Client: The target is an AlpA family phage regulatory protein from Acinetobacter, possibly just one domain, and the binder is a nanobody, numbered sequentially.

Target sequence: MSESTKKWLLLKEIASYSAQPEKQHVYKSGLNKGKVKIIKARPAKSGLLPVSEKTIWSWIRAGKFPKPIPLSESIRVWRVEEINEWISKKEEGITHE

Starting design: QVQLQESGGGSVQAGGSLKLSCAASGRTSSINTMGWFRQAPGQDREFVATINRDGITDYADSVKGRFTISRDNAKNTGYLQMNSLKPEDTAVYYCAAGLLFRTTLAQLFRYWGQGTQVTVSS

Modelled complex:
Amino acid sequence: MSESTKKWLLLKEIASYSAQPEKQHVYKSGLNKGKVKIIKARPAKSGLLPVSEKTIWSWIRAGKFPKPIPLSESIRVWRVEEINEWISKKEEGITHE
Amino acid sequence: QVQLQESGGGSVQAGGSLKLSCAASGRTSSINTMGWFRQAPGQDREFVATINRDGITDYADSVKGRFTISRDNAKNTGYLQMNSLKPEDTAVYYCAAGLLFRTTLAQLFRYWGQGTQVTVSS
Repeated sequence: MSESTKKWLLLKEIASYSAQPEKQHVYKSGLNKGKVKIIKARPAKSGLLPVSEKTIWSWIRAGKFPKPIPLSESIRVWRVEEINEWISKKEEGITHE
Repeated sequence: QVQLQESGGGSVQAGGSLKLSCAASGRTSSINTMGWFRQAPGQDREFVATINRDGITDYADSVKGRFTISRDNAKNTGYLQMNSLKPEDTAVYYCAAGLLFRTTLAQLFRYWGQGTQVTVSS
């Protein structure tokens, strides 16, 4: 019951992103002007769908993907059942051919 | 429609090995992720391992280092090599397949096999 009954999904669990190499940022203005910040490398991560967070938001705005539930000002989630329903509709479109 | 057929189950002594196979037929172009789940008597179905078309794998912690999932996309067949088997691995093993790029959640797999029994004696 416990491990296979996940209730909520975060955007970072649904979306995917590519690996990003380490970068150097040189501040061009402000109190930090001329200082160098090292932006750490980030490995790729594959979520439920092979699309970016930006794409998911674009789908939401277009009514093509379920809207999130705001648990707080900074935390938005989807119910696993909603995602399952969305997937089922996509599979029906494929399997009715 | 996709049909999944497991094979390769059986009985072995602790420390032994088995290789399970899962042959997919039908509209297999809609399958991205294939996986294995298992269910022991009186327990919920448990995630074991998954692999997608690109070869991305996920394993349950309890089987990491002992089990290896693989697939042959041309044959639409998935495999689970199970080494260093323990009595705790005794279960019915189910093959699963679905459209998603990557998931370990049983409720997101549309297609399931009938299951094959694996029994590990101490």

How do they sit together?

Consultant: Every structure and binding change here comes from a prediction of the interface, and none is measured. The binder's CDR3 makes most of the contacts. Its F101 and R102 lie along the target loop running from S46 to P50, while L100 and L108 sit between that loop's L48 and a target helix. Binder R110 forms a salt bridge with the helix's E91, L105 touches target K6, and R27 in CDR1 reaches the target's tail.

Client: Binder R102 rests against target S46 and hydrogen-bonds to its backbone. Does R102→G reduce predicted binding?

Consultant: Yes, sharply, and no reliable pose emerges. Glycine removes the side chain that meets S46 and may also leave CDR3 too flexible.

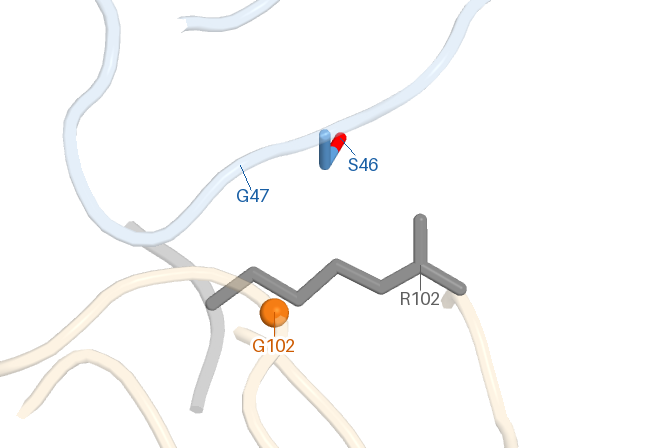
R102→G near target S46 and G47, with the old side chain gray, the new one orange and target residues blue. In every panel, a dashed line is a polar contact in that particular model; a bond that most other predictions lack is treated as absent in the text.

Client: Binder L100 nestles against target L48 and I87. Is the design improved by L100→R?

Consultant: It appears not; predicted binding is far worse, and the placement becomes uncertain. A positive charge probably sits poorly between two hydrophobic side chains.

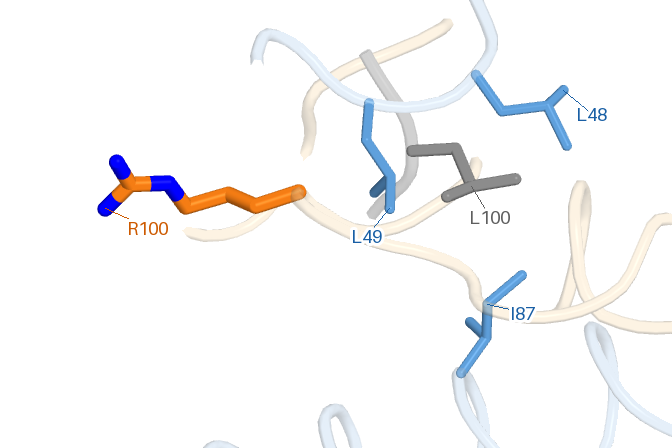
L100→R laid onto the earlier pose, with target L48, L49 and I87.

Client: Binder I56, in CDR2, only grazes target S46. Does binding get worse or better with I56→T?

Consultant: Much worse, the prediction says, with no dependable pose. So faint a contact doesn't explain that, though isoleucine might help support the binder's own loops.

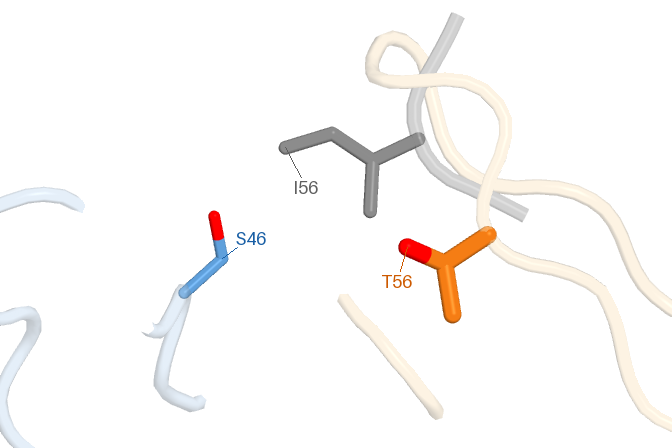
I56→T beside target S46.

Client: Back to binder R102 and its hold on target S46. True or false: R102→E makes a weaker binder.

Consultant: True, it is predicted to be far weaker, and the complex is left unresolved. Glutamate cannot donate a hydrogen bond, and its negative charge may be unwelcome near the loop's backbone oxygens.

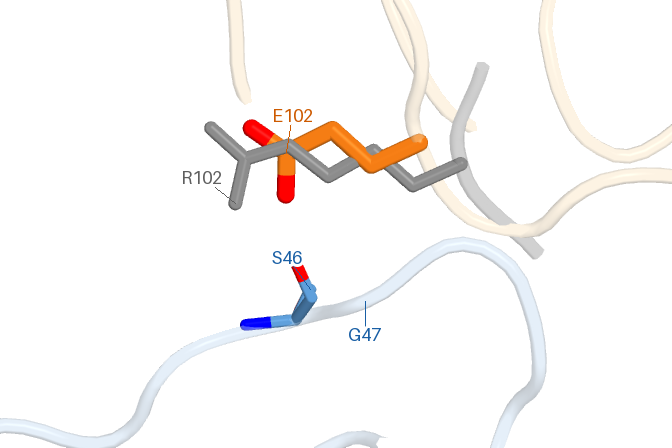
R102→E with target S46 and G47.

Client: At that same contact with target S46, is R102→H enhancing, neutral or detrimental for predicted affinity?

Consultant: Enhancing, and it becomes the best design so far. H102 still lies against S46 without the hydrogen bond, while binder Q107 gains one to the backbone of target K6. Arginine is thus dispensable, and a compact polar ring may fit this loop better.

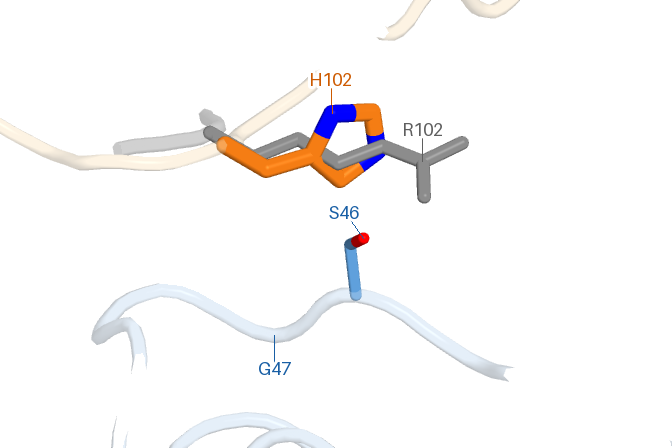
R102→H with target S46 and G47.

Client: Binder T103 just brushes target L48. Would T103→D bind better or worse than the best design so far?

Consultant: Far worse in the model, which finds no convincing pose. The slight contact explains little. Aspartate may bring a charge too near L48 or disturb the shape of CDR3.

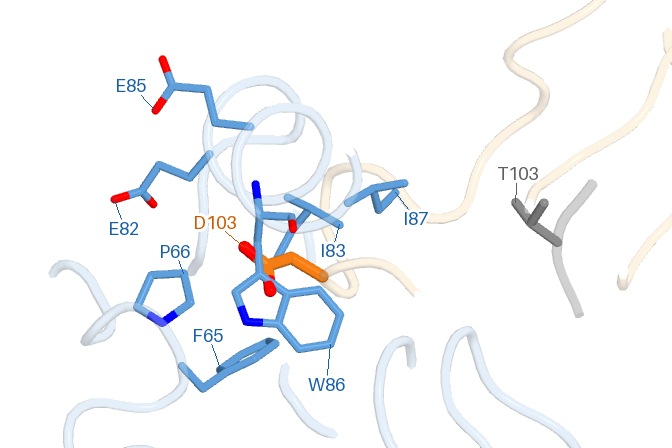
T103→D laid onto the earlier pose, with target residues including I83, W86 and I87.

Client: Binder F101 covers target S46, L49 and P50, and its backbone hydrogen-bonds to that of L48. Does F101→I reduce predicted binding?

Consultant: Yes, greatly. I101 keeps the backbone bond and still meets L49 and P50, and binder L99 gains a backbone hydrogen bond to target E91. But the S46 contact disappears, suggesting that a branched side chain cannot span the loop as a flat ring does.

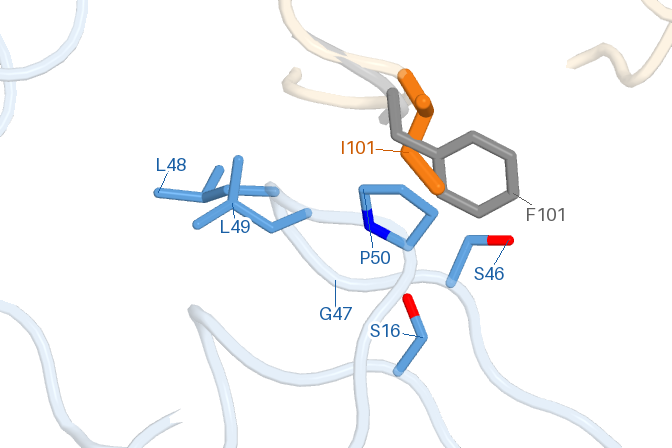
F101→I with target S16 and the loop from S46 to P50.

Client: Binder L99 now touches target I87 and E91, L100 touches L48 and I87, and F101 covers the loop. Is the design improved by L99→A + L100→Y + F101→Y?

Consultant: It appears so; predicted binding rises, and all three carry forward. A99 and Y101 keep their predecessors' contacts. Y100 adds packing on target I83 and hydrogen bonds to N84 and the backbone of I83 and N84, while binder S30 now meets target E91. Those new bonds could help, but this variant cannot divide the credit among its mutations.

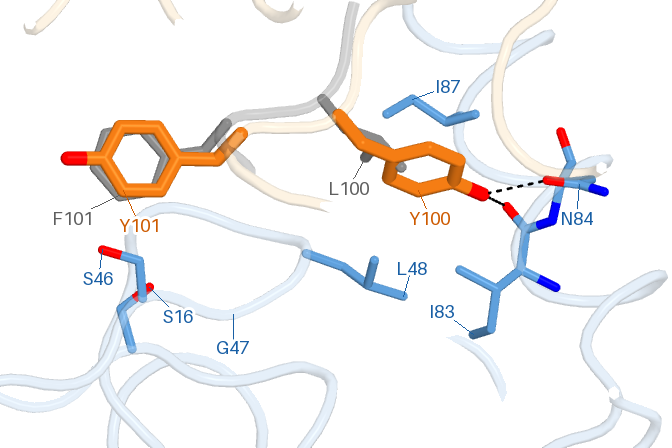
L100→Y + F101→Y with target residues including S46, L48, I83, N84 and I87.

Client: Binder G98 has no lasting contact with the target. Does binding get worse or better with G98→T?

Consultant: Better, according to the prediction, so this is now the best design so far. T98 makes no steady contact either, but binder H102 gains a hydrogen bond to the backbone of target S46, and Q107 leaves target V80. The benefit is probably indirect, with threonine steadying the base of CDR3.

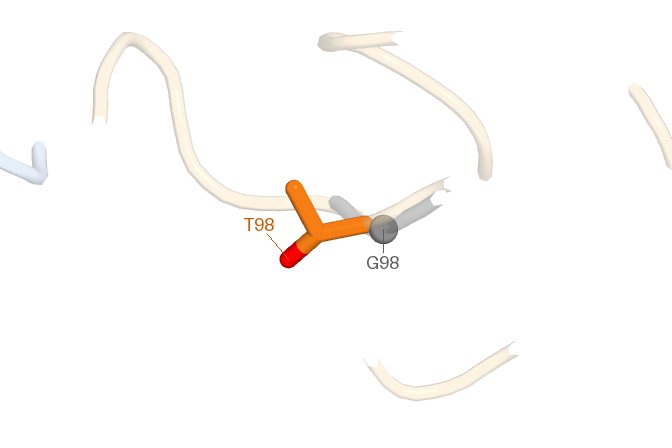
G98→T, with no target residue close enough to be drawn.

Client: Binder Y100 sits against target L48, I83 and I87, and hydrogen-bonds to N84 and its backbone. True or false: Y100→W makes a weaker binder.

Consultant: True, predicted binding weakens. W100 reaches target L49 and W86 as well and still bonds to N84, but loses the bond to its backbone. The extra hydrophobic contact apparently doesn't make up for tyrosine's well-placed hydroxyl.

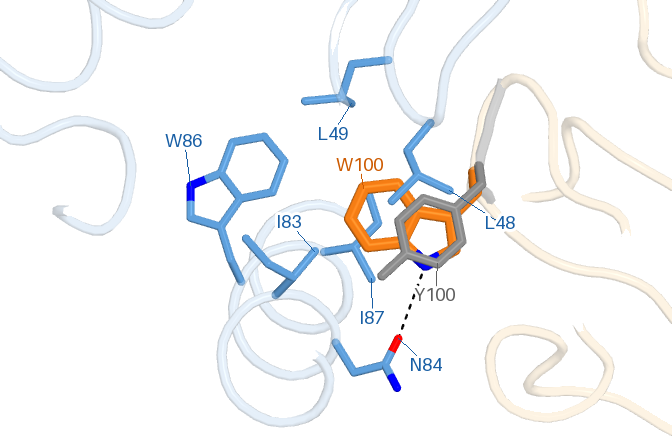
Y100→W with target L48, L49, I83, N84, W86 and I87.

Client: Binder Y101 lies over target S46, L49 and P50, with a backbone bond to L48. How would you classify Y101→D for predicted affinity?

Consultant: Strongly detrimental, with no trustworthy pose. Aspartate is short and charged, so it is probably a poor cover for leucine and proline.

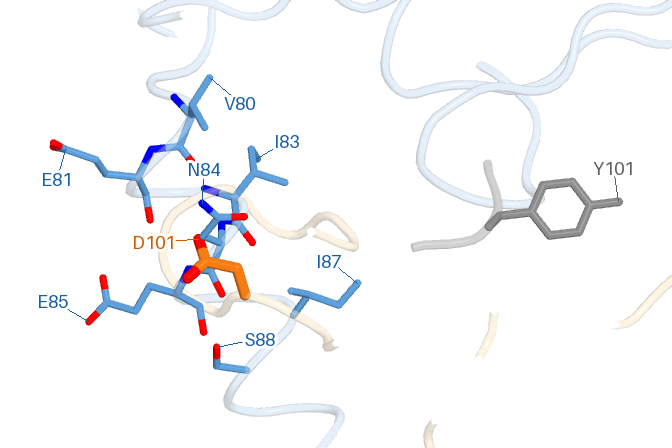
Y101→D laid onto the earlier pose, with target residues including V80, I83, N84 and I87.

Client: Would Y101→L, replacing that same ring on the target loop, bind better or worse than the best design so far?

Consultant: Much worse, as modelled. L101 retains the backbone bond to target L48 and the packing on L49 and P50, but misses S46, and binder H102 loses its hydrogen bond there too. As with isoleucine, being hydrophobic seems insufficient without the ring's reach.

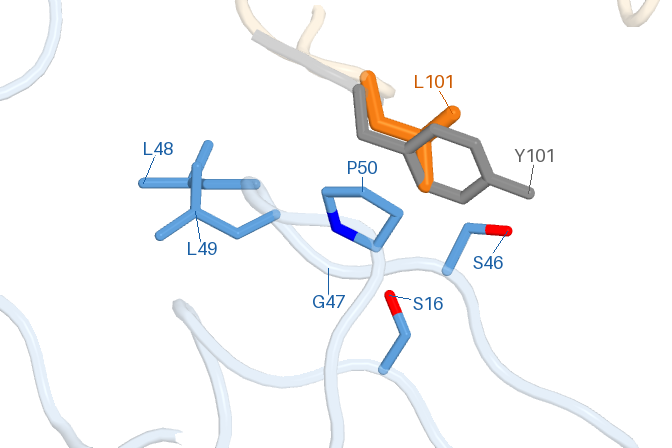
Y101→L with target S16 and the loop from S46 to P50.

Client: Returning to binder Y100, between target L48 and the helix, does Y100→D reduce predicted binding?

Consultant: Yes, severely, and the binder has no clear placement. Aspartate gives up the ring and, like arginine earlier, puts a charge into a largely hydrophobic site, which probably explains both results.

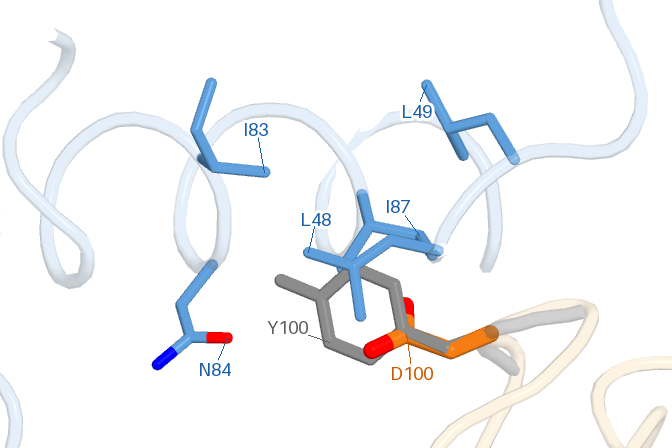
Y100→D laid onto the earlier pose, with target L48, L49, I83, N84 and I87.

Client: Binder L108 leans on target L48. Is the design improved by L108→N?

Consultant: It appears not; computed binding falls steeply and no pose is convincing. Asparagine is similar in size but polar, so L48 probably needs a hydrophobic neighbour on this side too.

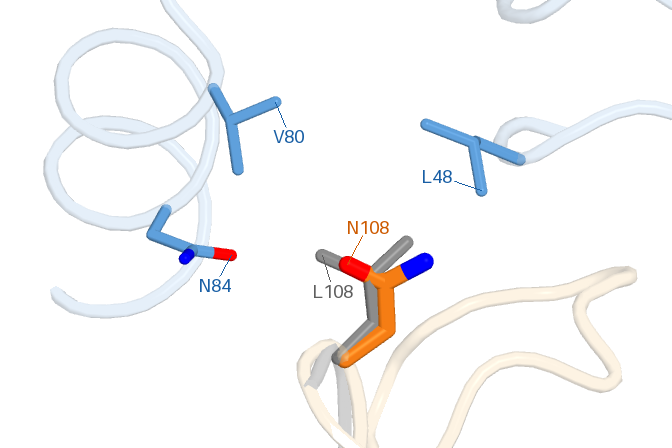
L108→N laid onto the earlier pose, with target L48, V80 and N84.

Client: Binder Q107 touches target K6 and hydrogen-bonds to its backbone. Does binding get worse or better with Q107→R?

Consultant: Far worse by prediction, with the arrangement left uncertain. Arginine is longer and brings a positive charge next to a lysine, so crowding or repulsion could be responsible.

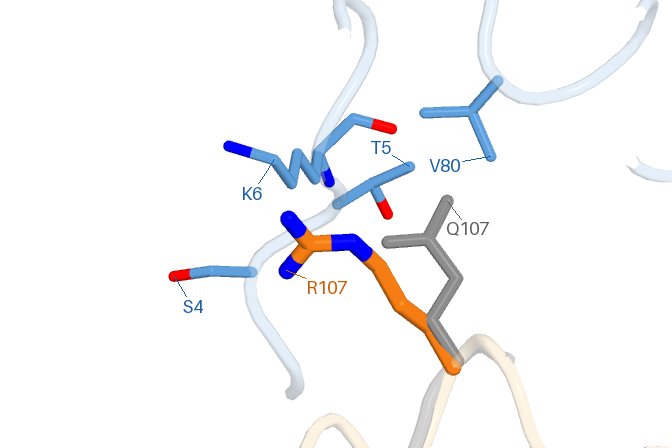
Q107→R laid onto the earlier pose, with target S4, T5, K6 and V80.

Client: Take binder Y100 again, with its packing and its bonds to target N84. True or false: restoring leucine with Y100→L makes a weaker binder.

Consultant: True, the model has it weaker. L100 still meets target L48 and I87 but loses I83 and the N84 bonds. Binder Q107 and L108 pick up target V80, and Q107 gains a backbone hydrogen bond to N84, while S30 leaves target E91 and Q107 stops packing on K6. This isolates position 100 and suggests that tyrosine contributed to the triple mutation's gain.

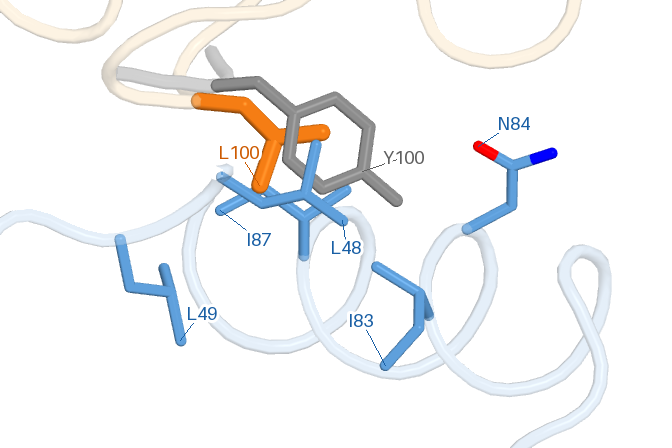
Y100→L with target L48, L49, I83, N84 and I87.

Client: Binder S30, in CDR1, touches target E91. Is S30→H enhancing, neutral or detrimental for predicted affinity?

Consultant: Essentially neutral, so serine stays. H30 keeps the E91 contact and adds target I94. This edge of the interface seems to have room for a larger side chain without rewarding it.

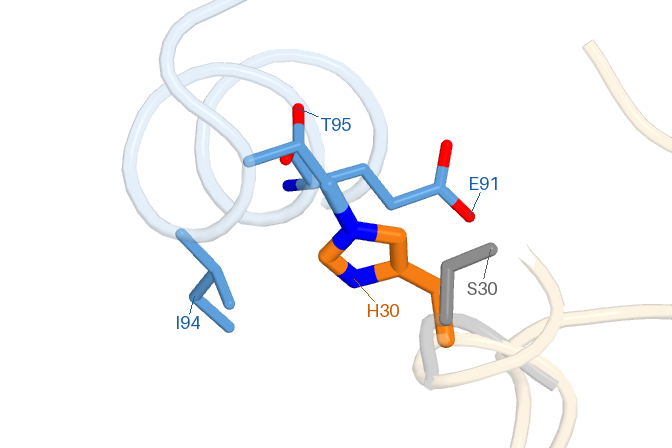
S30→H with target E91, I94 and T95.

Client: Binder Y101 still spans target S46, L49 and P50. Would Y101→G bind better or worse than the best design so far?

Consultant: It is expected to bind far worse, and no firm pose is found. Glycine could in principle keep the backbone bond to target L48, but it leaves the loop uncovered, so the ring probably anchors this region.

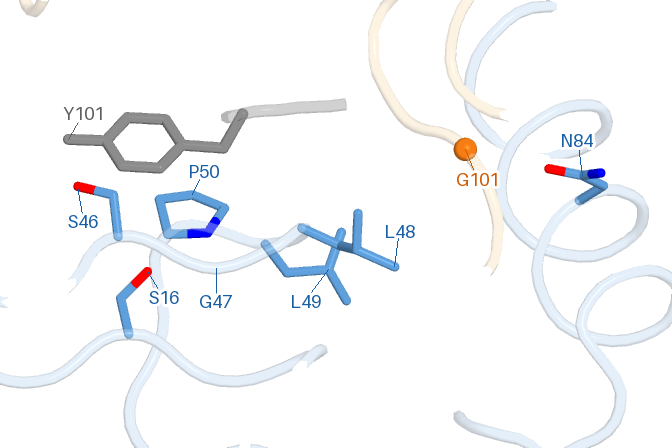
Y101→G laid onto the earlier pose, with target S16, N84 and the loop from S46 to P50.

Client: Binder A99 sits against target I87 and E91. Does A99→W reduce predicted binding?

Consultant: Yes, substantially. W99 keeps both contacts and adds target S88, but binder S30 loses touch with E91. Leucine was accommodated here earlier, so tryptophan may simply be too bulky for the binder to settle against the helix.

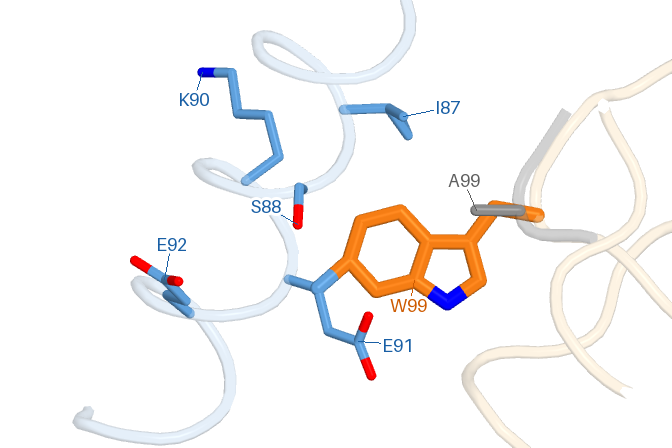
A99→W with target I87, S88, K90, E91 and E92.

Client: Which design comes out best overall?

Consultant: The one carrying G98→T + L99→A + L100→Y + F101→Y + R102→H. Its predicted binding is far better than the starting design's, and its interface is modelled with confidence. That model also shows a backbone hydrogen bond between binder H102 and target G47, and a salt bridge between framework R45 and target E3.

Final design: QVQLQESGGGSVQAGGSLKLSCAASGRTSSINTMGWFRQAPGQDREFVATINRDGITDYADSVKGRFTISRDNAKNTGYLQMNSLKPEDTAVYYCAATAYYHTTLAQLFRYWGQGTQVTVSS

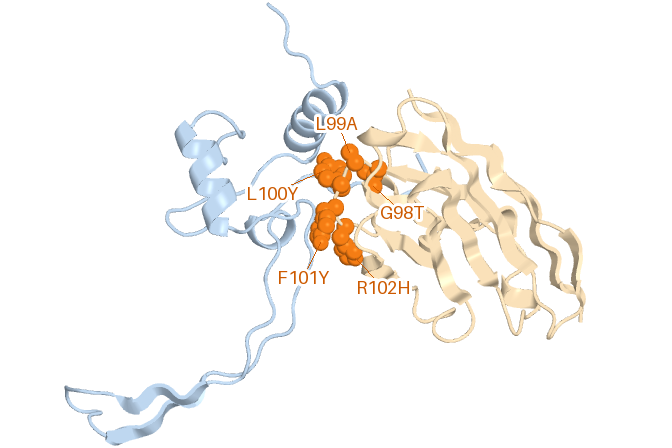
The whole final complex, with the target pale blue, the binder pale orange and side chains that differ from the start as orange spheres.

Client: What does this target want from a binder?

Consultant: The predictions favor a CDR3 that joins the target's S46 to P50 loop to its neighbouring helix. Binder position 100 does best with tyrosine, which packs among target L48, I83 and I87 while bonding to N84. Position 101 needs an aromatic ring across the loop, with its backbone paired to target L48. Histidine is favored at 102 beside target S46, hydrophobic leucine at 108 against L48, and glutamine at 107 beside K6. Binder R110 supplies a salt bridge to target E91, though it is never varied. Threonine at 98 seems to help indirectly, and a small residue suits 99.

The predictions argue against charge at 100, acidic residues at 101 to 103, arginine at 107, asparagine at 108, glycine at 101 or 102, and aliphatic replacements at 101. Binder I56 and T103 are best kept despite their slight contacts. Extra bulk is no shortcut: tryptophan at 99 or 100 touches more of the target, yet is predicted to bind less well.